Interviewer: The target is a bacterial toxin, or possibly one domain of it, with this sequence: MPPPKIYNWNADKNQLLLKERGISFERIVFEISLGNELDVVLHPNQEKYPGQMISMVEVDGYICAVPFVETDSEIFLKTIIPSRKATKTYRSKS

The starting nanobody, numbered sequentially along its chain, is: QVQLQESGGGLVQAGGSLRLSCAASRSIDDFRYFNWYRQPPGMQRELVATISRAGTASYADSVKGRFTISRDRARNTVYLQMNSLKPEDTGVYYCNAKAFDGPRVVLLTYWGQGTQVTVSS

Predicted structure:
């Protein structure tokens, strides 16, 4: 059994997202646990953003793009970007 | 428990093609997503391609247009078709898969053993 990895994030960024957008990384992790991650893609510029990937998570009828990186012990969430383009794309596919 | 077995590596001339396979010991639909990584000689491992549970393929710019990730559910296998190979594509290629640990958000990462790809000029 490989060692498990946990989600983590920058606490100040989390507070800013909660205050400015009403959404937190805890909410993202909760929605993923309910099966609301609709897609995962890698960042195409791996030279500049090594290991970076983007999770597409449905929250309150919107799709949020959630950039993340994997370390040895963590899945580190970078930010939460509500996306009208992704909402149109993934809602029409469901 | 979960095993990933890579195959298909080898020596090839620049401009040639290879197909790598990653055979999983259980249904590939049980995984969140699959990656291919590569590690060039003396360098850090780098992410090259991903195929998601939804079937969406995505690629690093360095290989886009030359590499294709795909899957065969019947064979529980993920593929990396590598065309127009360059000496800079030389390295050990690793298959990697992510799964949830039961109903919780804890993630398990599985790695294959790696397969060597050598592209000569």
């Amino acid at each position: 059994m490989p060692p498990p990895k946990i989600y983590n994030w920058n606490a100040d960024k989390n507070q800013l997202l909660l205050k400015e957008r009403g959404i937190s990384f805890e909410r993202i992790v909760f929605e993923i646990s309910l099966g609301n991650e609709l897609d995962v893609v890698l960042h195409p510029n791996q030279e500049k953003y090594p290991g970076q990937m983007i999770s597409m998570v449905e929250v309150d009828g919107y799709i949020c793009a959630v950039p993340f990186v994997e370390t040895d012990s963590e899945i580190f969430l970078k930010t939460i970007i509500p996306s009208r383009k992704a909402t149109k794309t993934y809602r029409s596919k469901s | 428990q979960v095993q990933l077995q890579e195959s298909g590596g080898g020596l090839v001339q620049a401009g040639g093609s290879l197909r790598l396979s990653c055979a999983a010991s259980r249904s590939i639909d049980d995984f969140r997503y699959f990656n291919w990584y590569r590690q060039p000689p003396g360098m850090q491992r780098e992410l090259v391609a991903t195929i998601s549970r939804a079937g969406t393929a995505s690629y690093a710019d360095s290989v886009k247009g030359r590499f294709t990730i795909s899957r065969d559910r019947a064979r529980n296998t993920v593929y990396l078709q590598m065309n127009s190979l360059k000496p800079e594509d030389t390295g050990v290629y690793y298959c990697n898969a992510k799964a949830f640990d039961g109903p919780r958000v804890v993630l398990l990462t599985y790695w294959g053993q790696g397969t060597q790809v050598t592209v000569s000029s």

Designer: All structures and binding effects here are computed predictions, not experimental findings.

Interviewer: The first design combines p.Val105Leu and p.Leu107Ala in the binder's CDR3. What happens?

Designer: Predicted affinity rises. Leu105 keeps valine's contact with target Val29 but leaves Tyr7 and Ser33. Ala107 retains the backbone hydrogen bond to target Lys5, still touches Ile75 and adds Tyr7. Binder Phe100 also reaches target Val29. The loop may settle better, though neither substitution can be credited alone. This design becomes the parent.

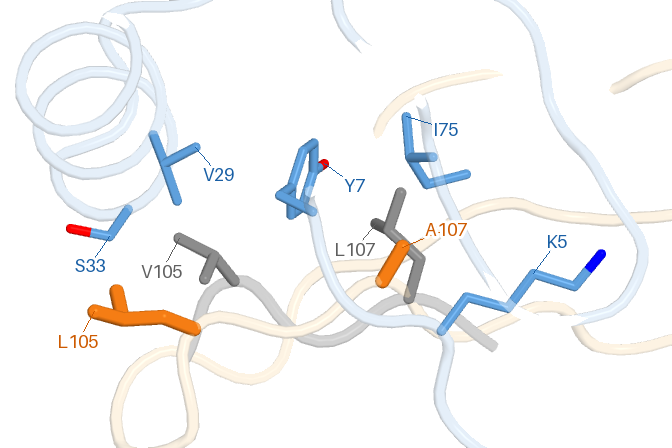
Substitutions p.Val105Leu and p.Leu107Ala near target Lys5, Tyr7, Val29, Ser33 and Ile75, with old side chains gray, new ones orange and target residues blue. Throughout, dashed lines are the polar contacts of just the one model drawn; the discussion ignores those that don't recur across predictions.

Interviewer: What about p.Thr109Ser, further along CDR3?

Designer: It is predicted to be neutral. Threonine only grazes target Pro2 and Glu70, and serine only Pro2, so the missing methyl group probably contributes little. The parent stays.

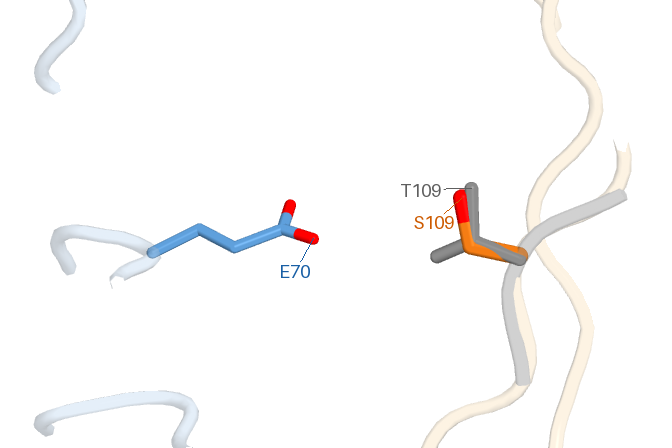
Substitution p.Thr109Ser beside target Glu70.

Interviewer: And p.Arg32Leu in CDR1 with p.Leu108Pro in CDR3?

Designer: The predicted effect is strongly negative, with no reliable binding arrangement. In the parent, Arg32 hydrogen-bonds to target Tyr7 and forms a salt bridge with Glu37, while binder Leu108 rests on target Pro2 and Pro4. Leucine cannot make those polar bonds, and proline could distort CDR3, but their effects cannot be separated.

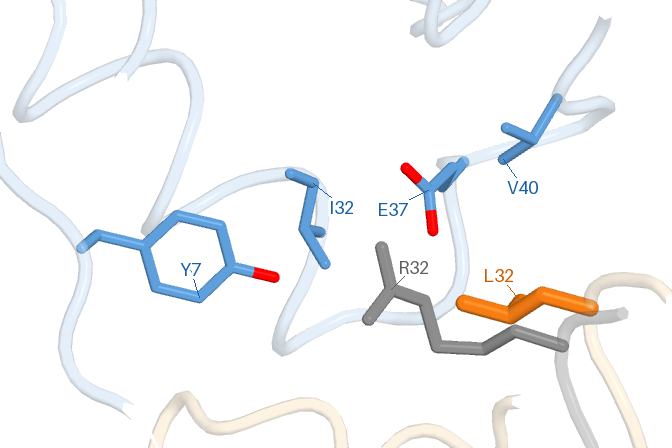
Substitution p.Arg32Leu with target Tyr7, Ile32, Glu37 and Val40.

Interviewer: How does p.Ala54Phe in CDR2 fare alongside p.Ala107Tyr?

Designer: Predicted affinity falls sharply. Phe54 lies against target Leu38, which alanine only brushed. Tyr107 keeps alanine's contacts and adds a hydrogen bond to target Glu37. Meanwhile, binder Arg32 loses its bond to target Tyr7. Despite the added contacts, either ring may crowd the interface.

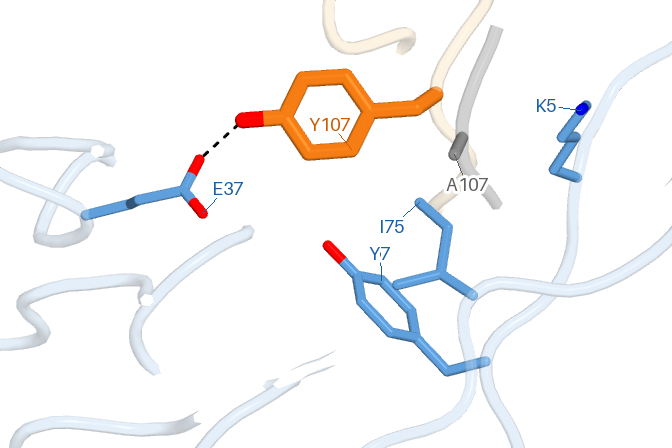
Substitution p.Ala107Tyr among target Lys5, Tyr7, Glu37 and Ile75.

Interviewer: Take p.Tyr33Val in CDR1 and p.Thr56His in CDR2.

Designer: The pair is computed to be highly unfavorable. Tyr33 covers target Val40 and Met53, whereas valine reaches only Val40. His56 stays against target Asp39 and Val41 but lacks threonine's hydrogen bond to Asp39. Either loss could matter.

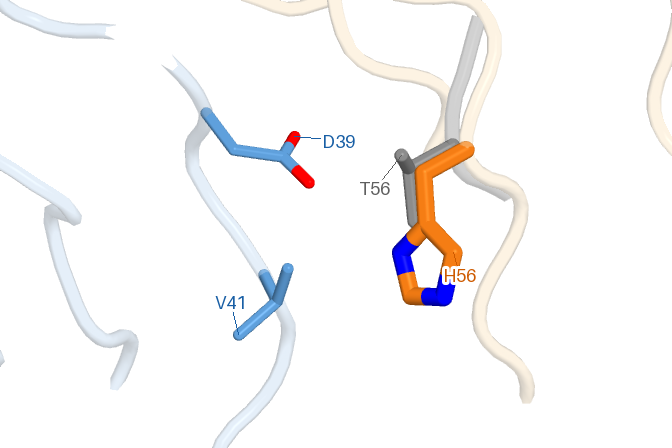
Substitution p.Thr56His beside target Asp39 and Val41.

Interviewer: What does p.Tyr33Asp do alone?

Designer: It is predicted to be severely deleterious, and the complex cannot be modelled with confidence. A short, charged side chain is probably a poor replacement for a ring lying on the hydrophobic target residues Val40 and Met53.

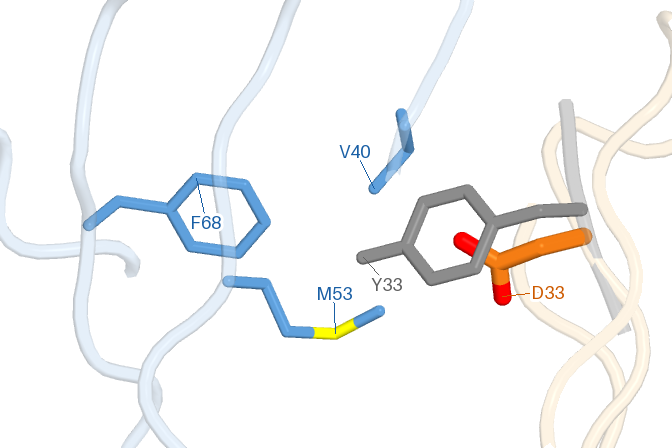
Substitution p.Tyr33Asp near target Val40, Met53 and Phe68.

Interviewer: Back in CDR3, what comes of p.Val106Ile?

Designer: There is a large fall in predicted affinity. Valine nestles against target Pro4, Lys5 and Ile6. Isoleucine loses Lys5, and binder Leu108 slips off target Pro2. I infer that this spot has little room for an extra carbon.

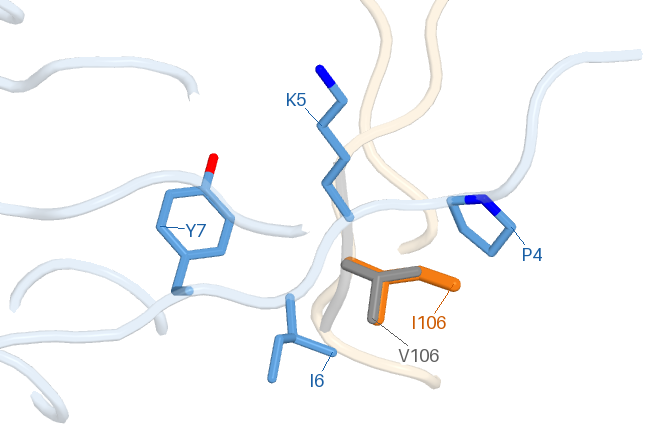
Substitution p.Val106Ile alongside target Pro4, Lys5, Ile6 and Tyr7.

Interviewer: And p.Arg32Thr?

Designer: Predicted affinity is essentially unchanged, so the parent is kept. Threonine gives up the hydrogen bond to target Tyr7 and the salt bridge to Glu37, which it now barely reaches. Arginine's bonds therefore seem dispensable, and their loss alone is unlikely to explain the result for p.Arg32Leu with p.Leu108Pro.

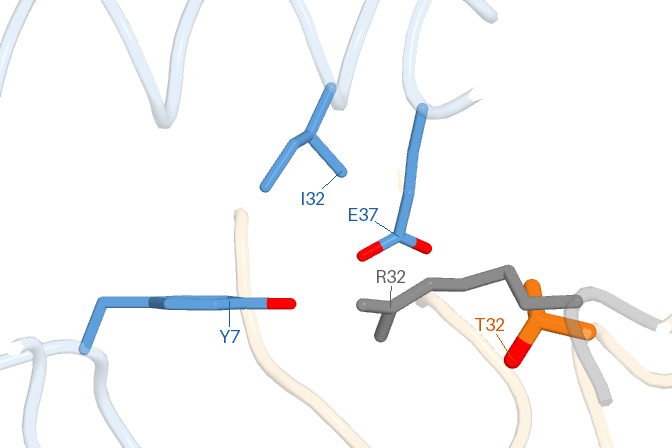
Substitution p.Arg32Thr near target Tyr7, Ile32 and Glu37.

Interviewer: What is the effect of p.Lys98Gly in CDR3?

Designer: It is predicted to be beneficial. Lysine's salt bridge with target Glu70 disappears, and glycine makes no consistent target contact. Elsewhere, binder Asn35 gains target Met53, and framework Leu47 gains target Gln46 and Gly51. Removing the long side chain may let the nanobody seat better, though the contacts do not establish that. This is the new parent, carrying p.Lys98Gly, p.Val105Leu and p.Leu107Ala.

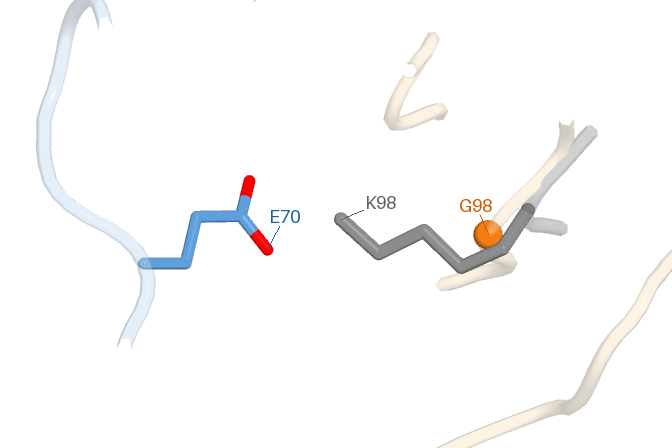
Substitution p.Lys98Gly beside target Glu70.

Interviewer: How about p.Arg32Tyr together with p.Ser58Tyr in CDR2?

Designer: This is computed to be very unfavorable, and no dependable complex emerges. Besides Arg32's polar bonds, it puts at risk Ser58's contact with target Val41 and its hydrogen bond to the backbone of target Leu42. A ring may not fit where serine sits so close, but either tyrosine could be responsible.

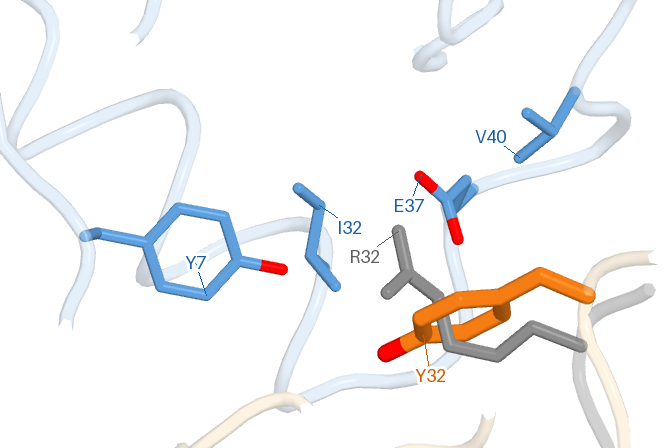
Substitution p.Arg32Tyr with target Tyr7, Ile32, Glu37 and Val40.

Interviewer: What happens with p.Tyr33Phe plus p.Tyr110His in CDR3?

Designer: The predicted effect is neutral, leaving the parent in place. Phe33 covers target Val40 and Met53 as tyrosine does, and His110 preserves the contact with target Pro2. This suggests that binder position 33 depends on its ring more than its hydroxyl.

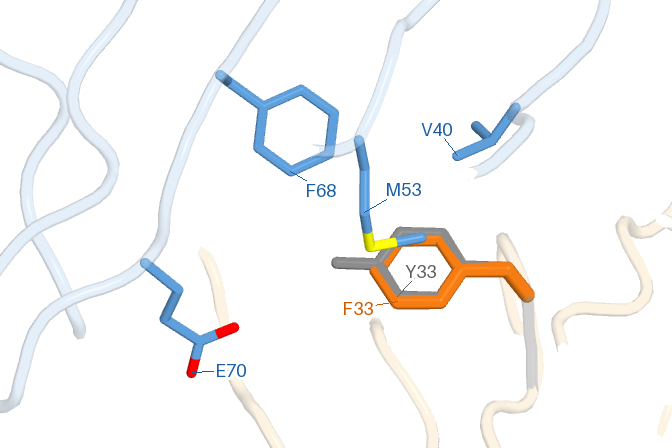
Substitution p.Tyr33Phe among target Val40, Met53, Phe68 and Glu70.

Interviewer: And p.Val106Thr?

Designer: Predicted affinity holds steady, and the parent is retained. Threonine is close to valine in size and branching, and keeps its contacts with target Pro4, Lys5 and Ile6. Shape seems to matter more here than strict hydrophobicity.

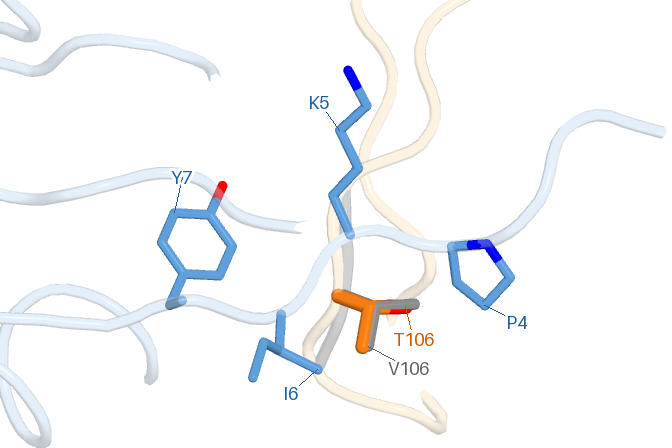
Substitution p.Val106Thr alongside target Pro4, Lys5, Ile6 and Tyr7.

Interviewer: What does p.Asn35Val in CDR1 do?

Designer: Predicted affinity drops steeply. Asparagine touches target Met53, while valine finds no stable contact, and binder Leu47 loses target Gln46 and Gly51. Valine is more hydrophobic, but its branched shape may fail to support this patch.

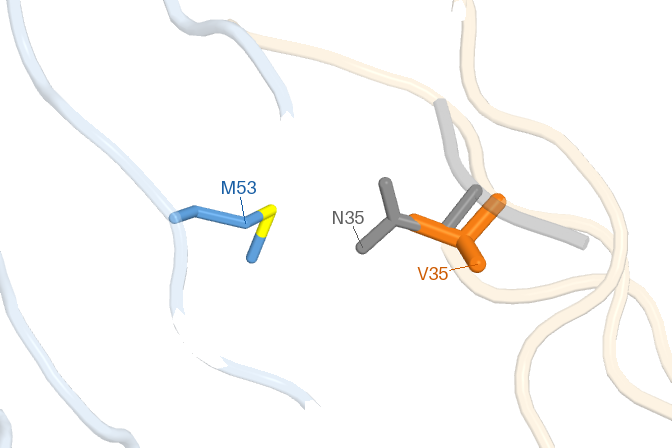
Substitution p.Asn35Val beside target Met53.

Interviewer: Consider p.Thr56Asp with p.Tyr110Asp.

Designer: Together they are predicted to be strongly deleterious, leaving the binder's placement uncertain. Thr56 hydrogen-bonds to target Asp39, so an aspartate there would probably face a like charge. The other substitution removes the ring resting on target Pro2. Neither is isolated.

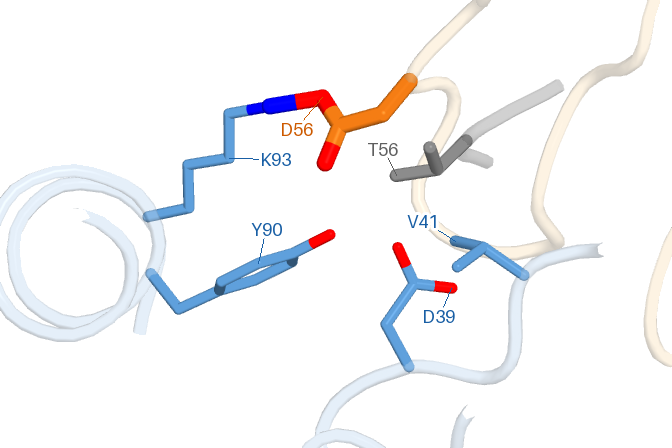
Substitution p.Thr56Asp near target Asp39, Val41, Tyr90 and Lys93.

Interviewer: How does p.Tyr33Asn compare with the parent?

Designer: Its predicted effect is large and negative. Asparagine scarcely reaches target Val40 and Met53, where tyrosine lies against both, and binder Asn35 also loses target Met53. Since asparagine is uncharged, the missing ring looks like the common problem with valine, aspartate and asparagine here.

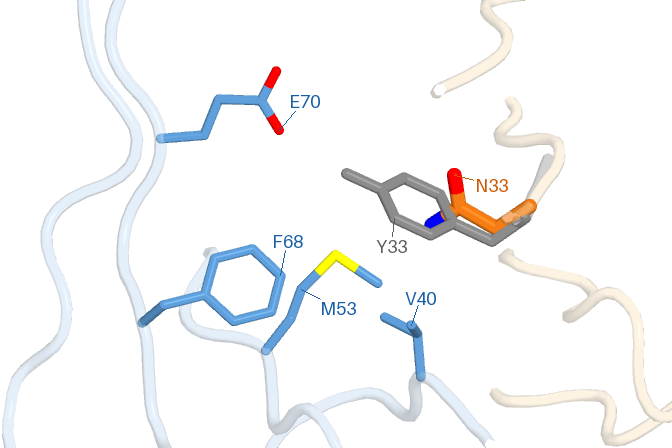
Substitution p.Tyr33Asn among target Val40, Met53, Phe68 and Glu70.

Interviewer: What about p.Arg32Tyr with p.Ala54Trp?

Designer: The combination is computed to be highly unfavorable and yields no trustworthy arrangement. In the parent, Arg32 bonds to target Tyr7 and Glu37, while binder Ala54 just skims target Leu38 and Asp39. Added bulk may obstruct this edge, although neither position receives a ring as a lone substitution.

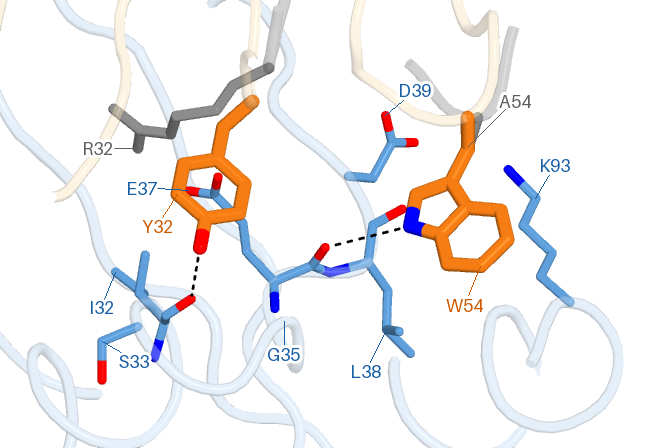
Substitutions p.Arg32Tyr and p.Ala54Trp near target Ile32, Glu37, Leu38 and Asp39.

Interviewer: And p.Val106Leu?

Designer: Predicted affinity falls, though less than with isoleucine. Leucine likewise keeps target Pro4 and Ile6 but loses Lys5. Binder Leu105 also leaves target Val29, and binder Leu108 leaves target Pro2. Both larger side chains fit the idea of a valine-sized space.

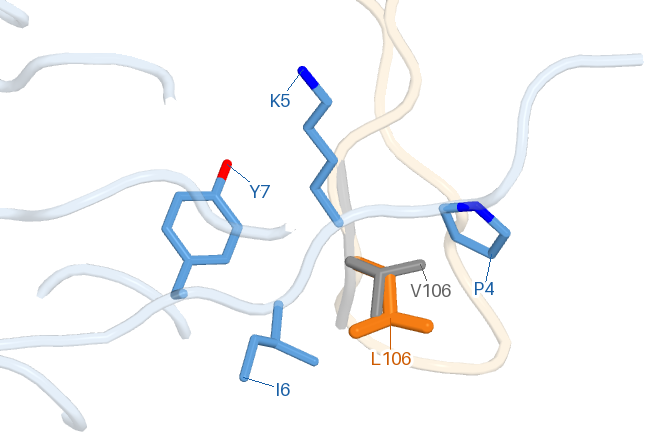
Substitution p.Val106Leu alongside target Pro4, Lys5, Ile6 and Tyr7.

Interviewer: What follows from p.Ser52Met in CDR2?

Designer: It is predicted to be severely deleterious, with no convincing model of the complex. Serine hydrogen-bonds to target Asp39 and sits against Val40. Methionine has no hydroxyl for that bond and is probably too long for the space.

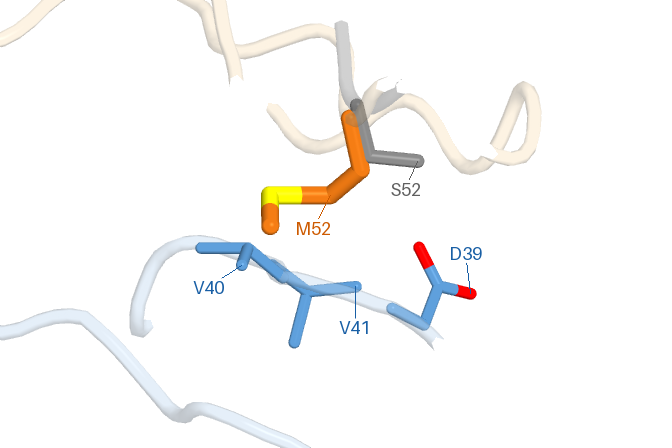
Substitution p.Ser52Met, laid onto the parent's pose, with target Asp39, Val40 and Val41.

Interviewer: And p.Tyr59Leu, also in CDR2?

Designer: The predicted effect is neutral, so the parent stands. Both side chains only brush target Leu42 and Pro44, suggesting that this position contributes little to the interface.

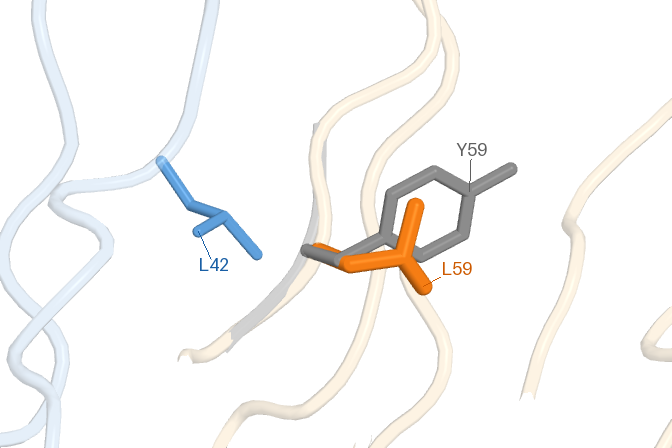
Substitution p.Tyr59Leu near target Leu42.

Interviewer: Which design is best overall?

Designer: The one carrying p.Lys98Gly, p.Val105Leu and p.Leu107Ala. Its predicted affinity is far above that of the start, and its interface is modelled with confidence. Its sequence is: QVQLQESGGGLVQAGGSLRLSCAASRSIDDFRYFNWYRQPPGMQRELVATISRAGTASYADSVKGRFTISRDRARNTVYLQMNSLKPEDTGVYYCNAGAFDGPRLVALTYWGQGTQVTVSS

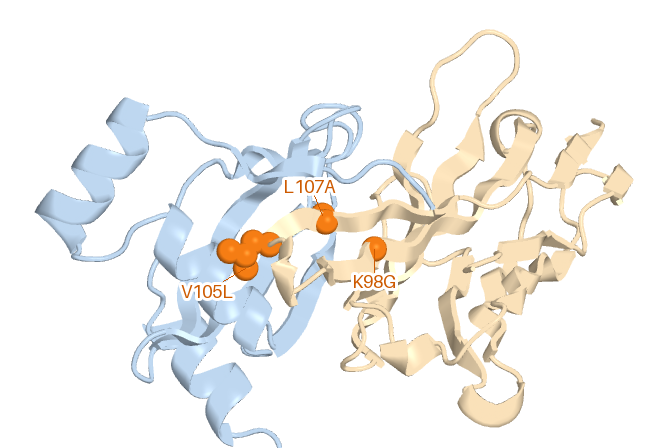
The whole final complex, with the target pale blue, the binder pale orange and side chains that differ from the start as orange spheres.

Interviewer: So what does this target want from a binder?

Designer: The predictions favor an aromatic ring at binder position 33 over target Val40 and Met53, with binder Asn35 and Leu47 also meeting Met53. In CDR2 they favor small hydroxyl side chains: Ser52 and Thr56 bonding to target Asp39, and Ser58 to the backbone of target Leu42. The evidence for binder positions 56 and 58 comes only from paired substitutions.

In CDR3 they favor glycine over lysine at 98, valine or threonine at 106 against target Pro4, Lys5 and Ile6, and the binder pair Leu105 and Ala107, with the latter's backbone bonded to target Lys5. Binder positions 32, 59 and 109 tolerate threonine, leucine and serine, respectively.

The predictions argue against losing the ring at binder position 33, enlarging 52 or 106, and placing valine at 35. Less certainly, they discourage large rings at 32, 54, 58 or 107, proline at 108, and negative charge facing target Asp39. Close fit appears to count for more here than added bulk or salt bridges.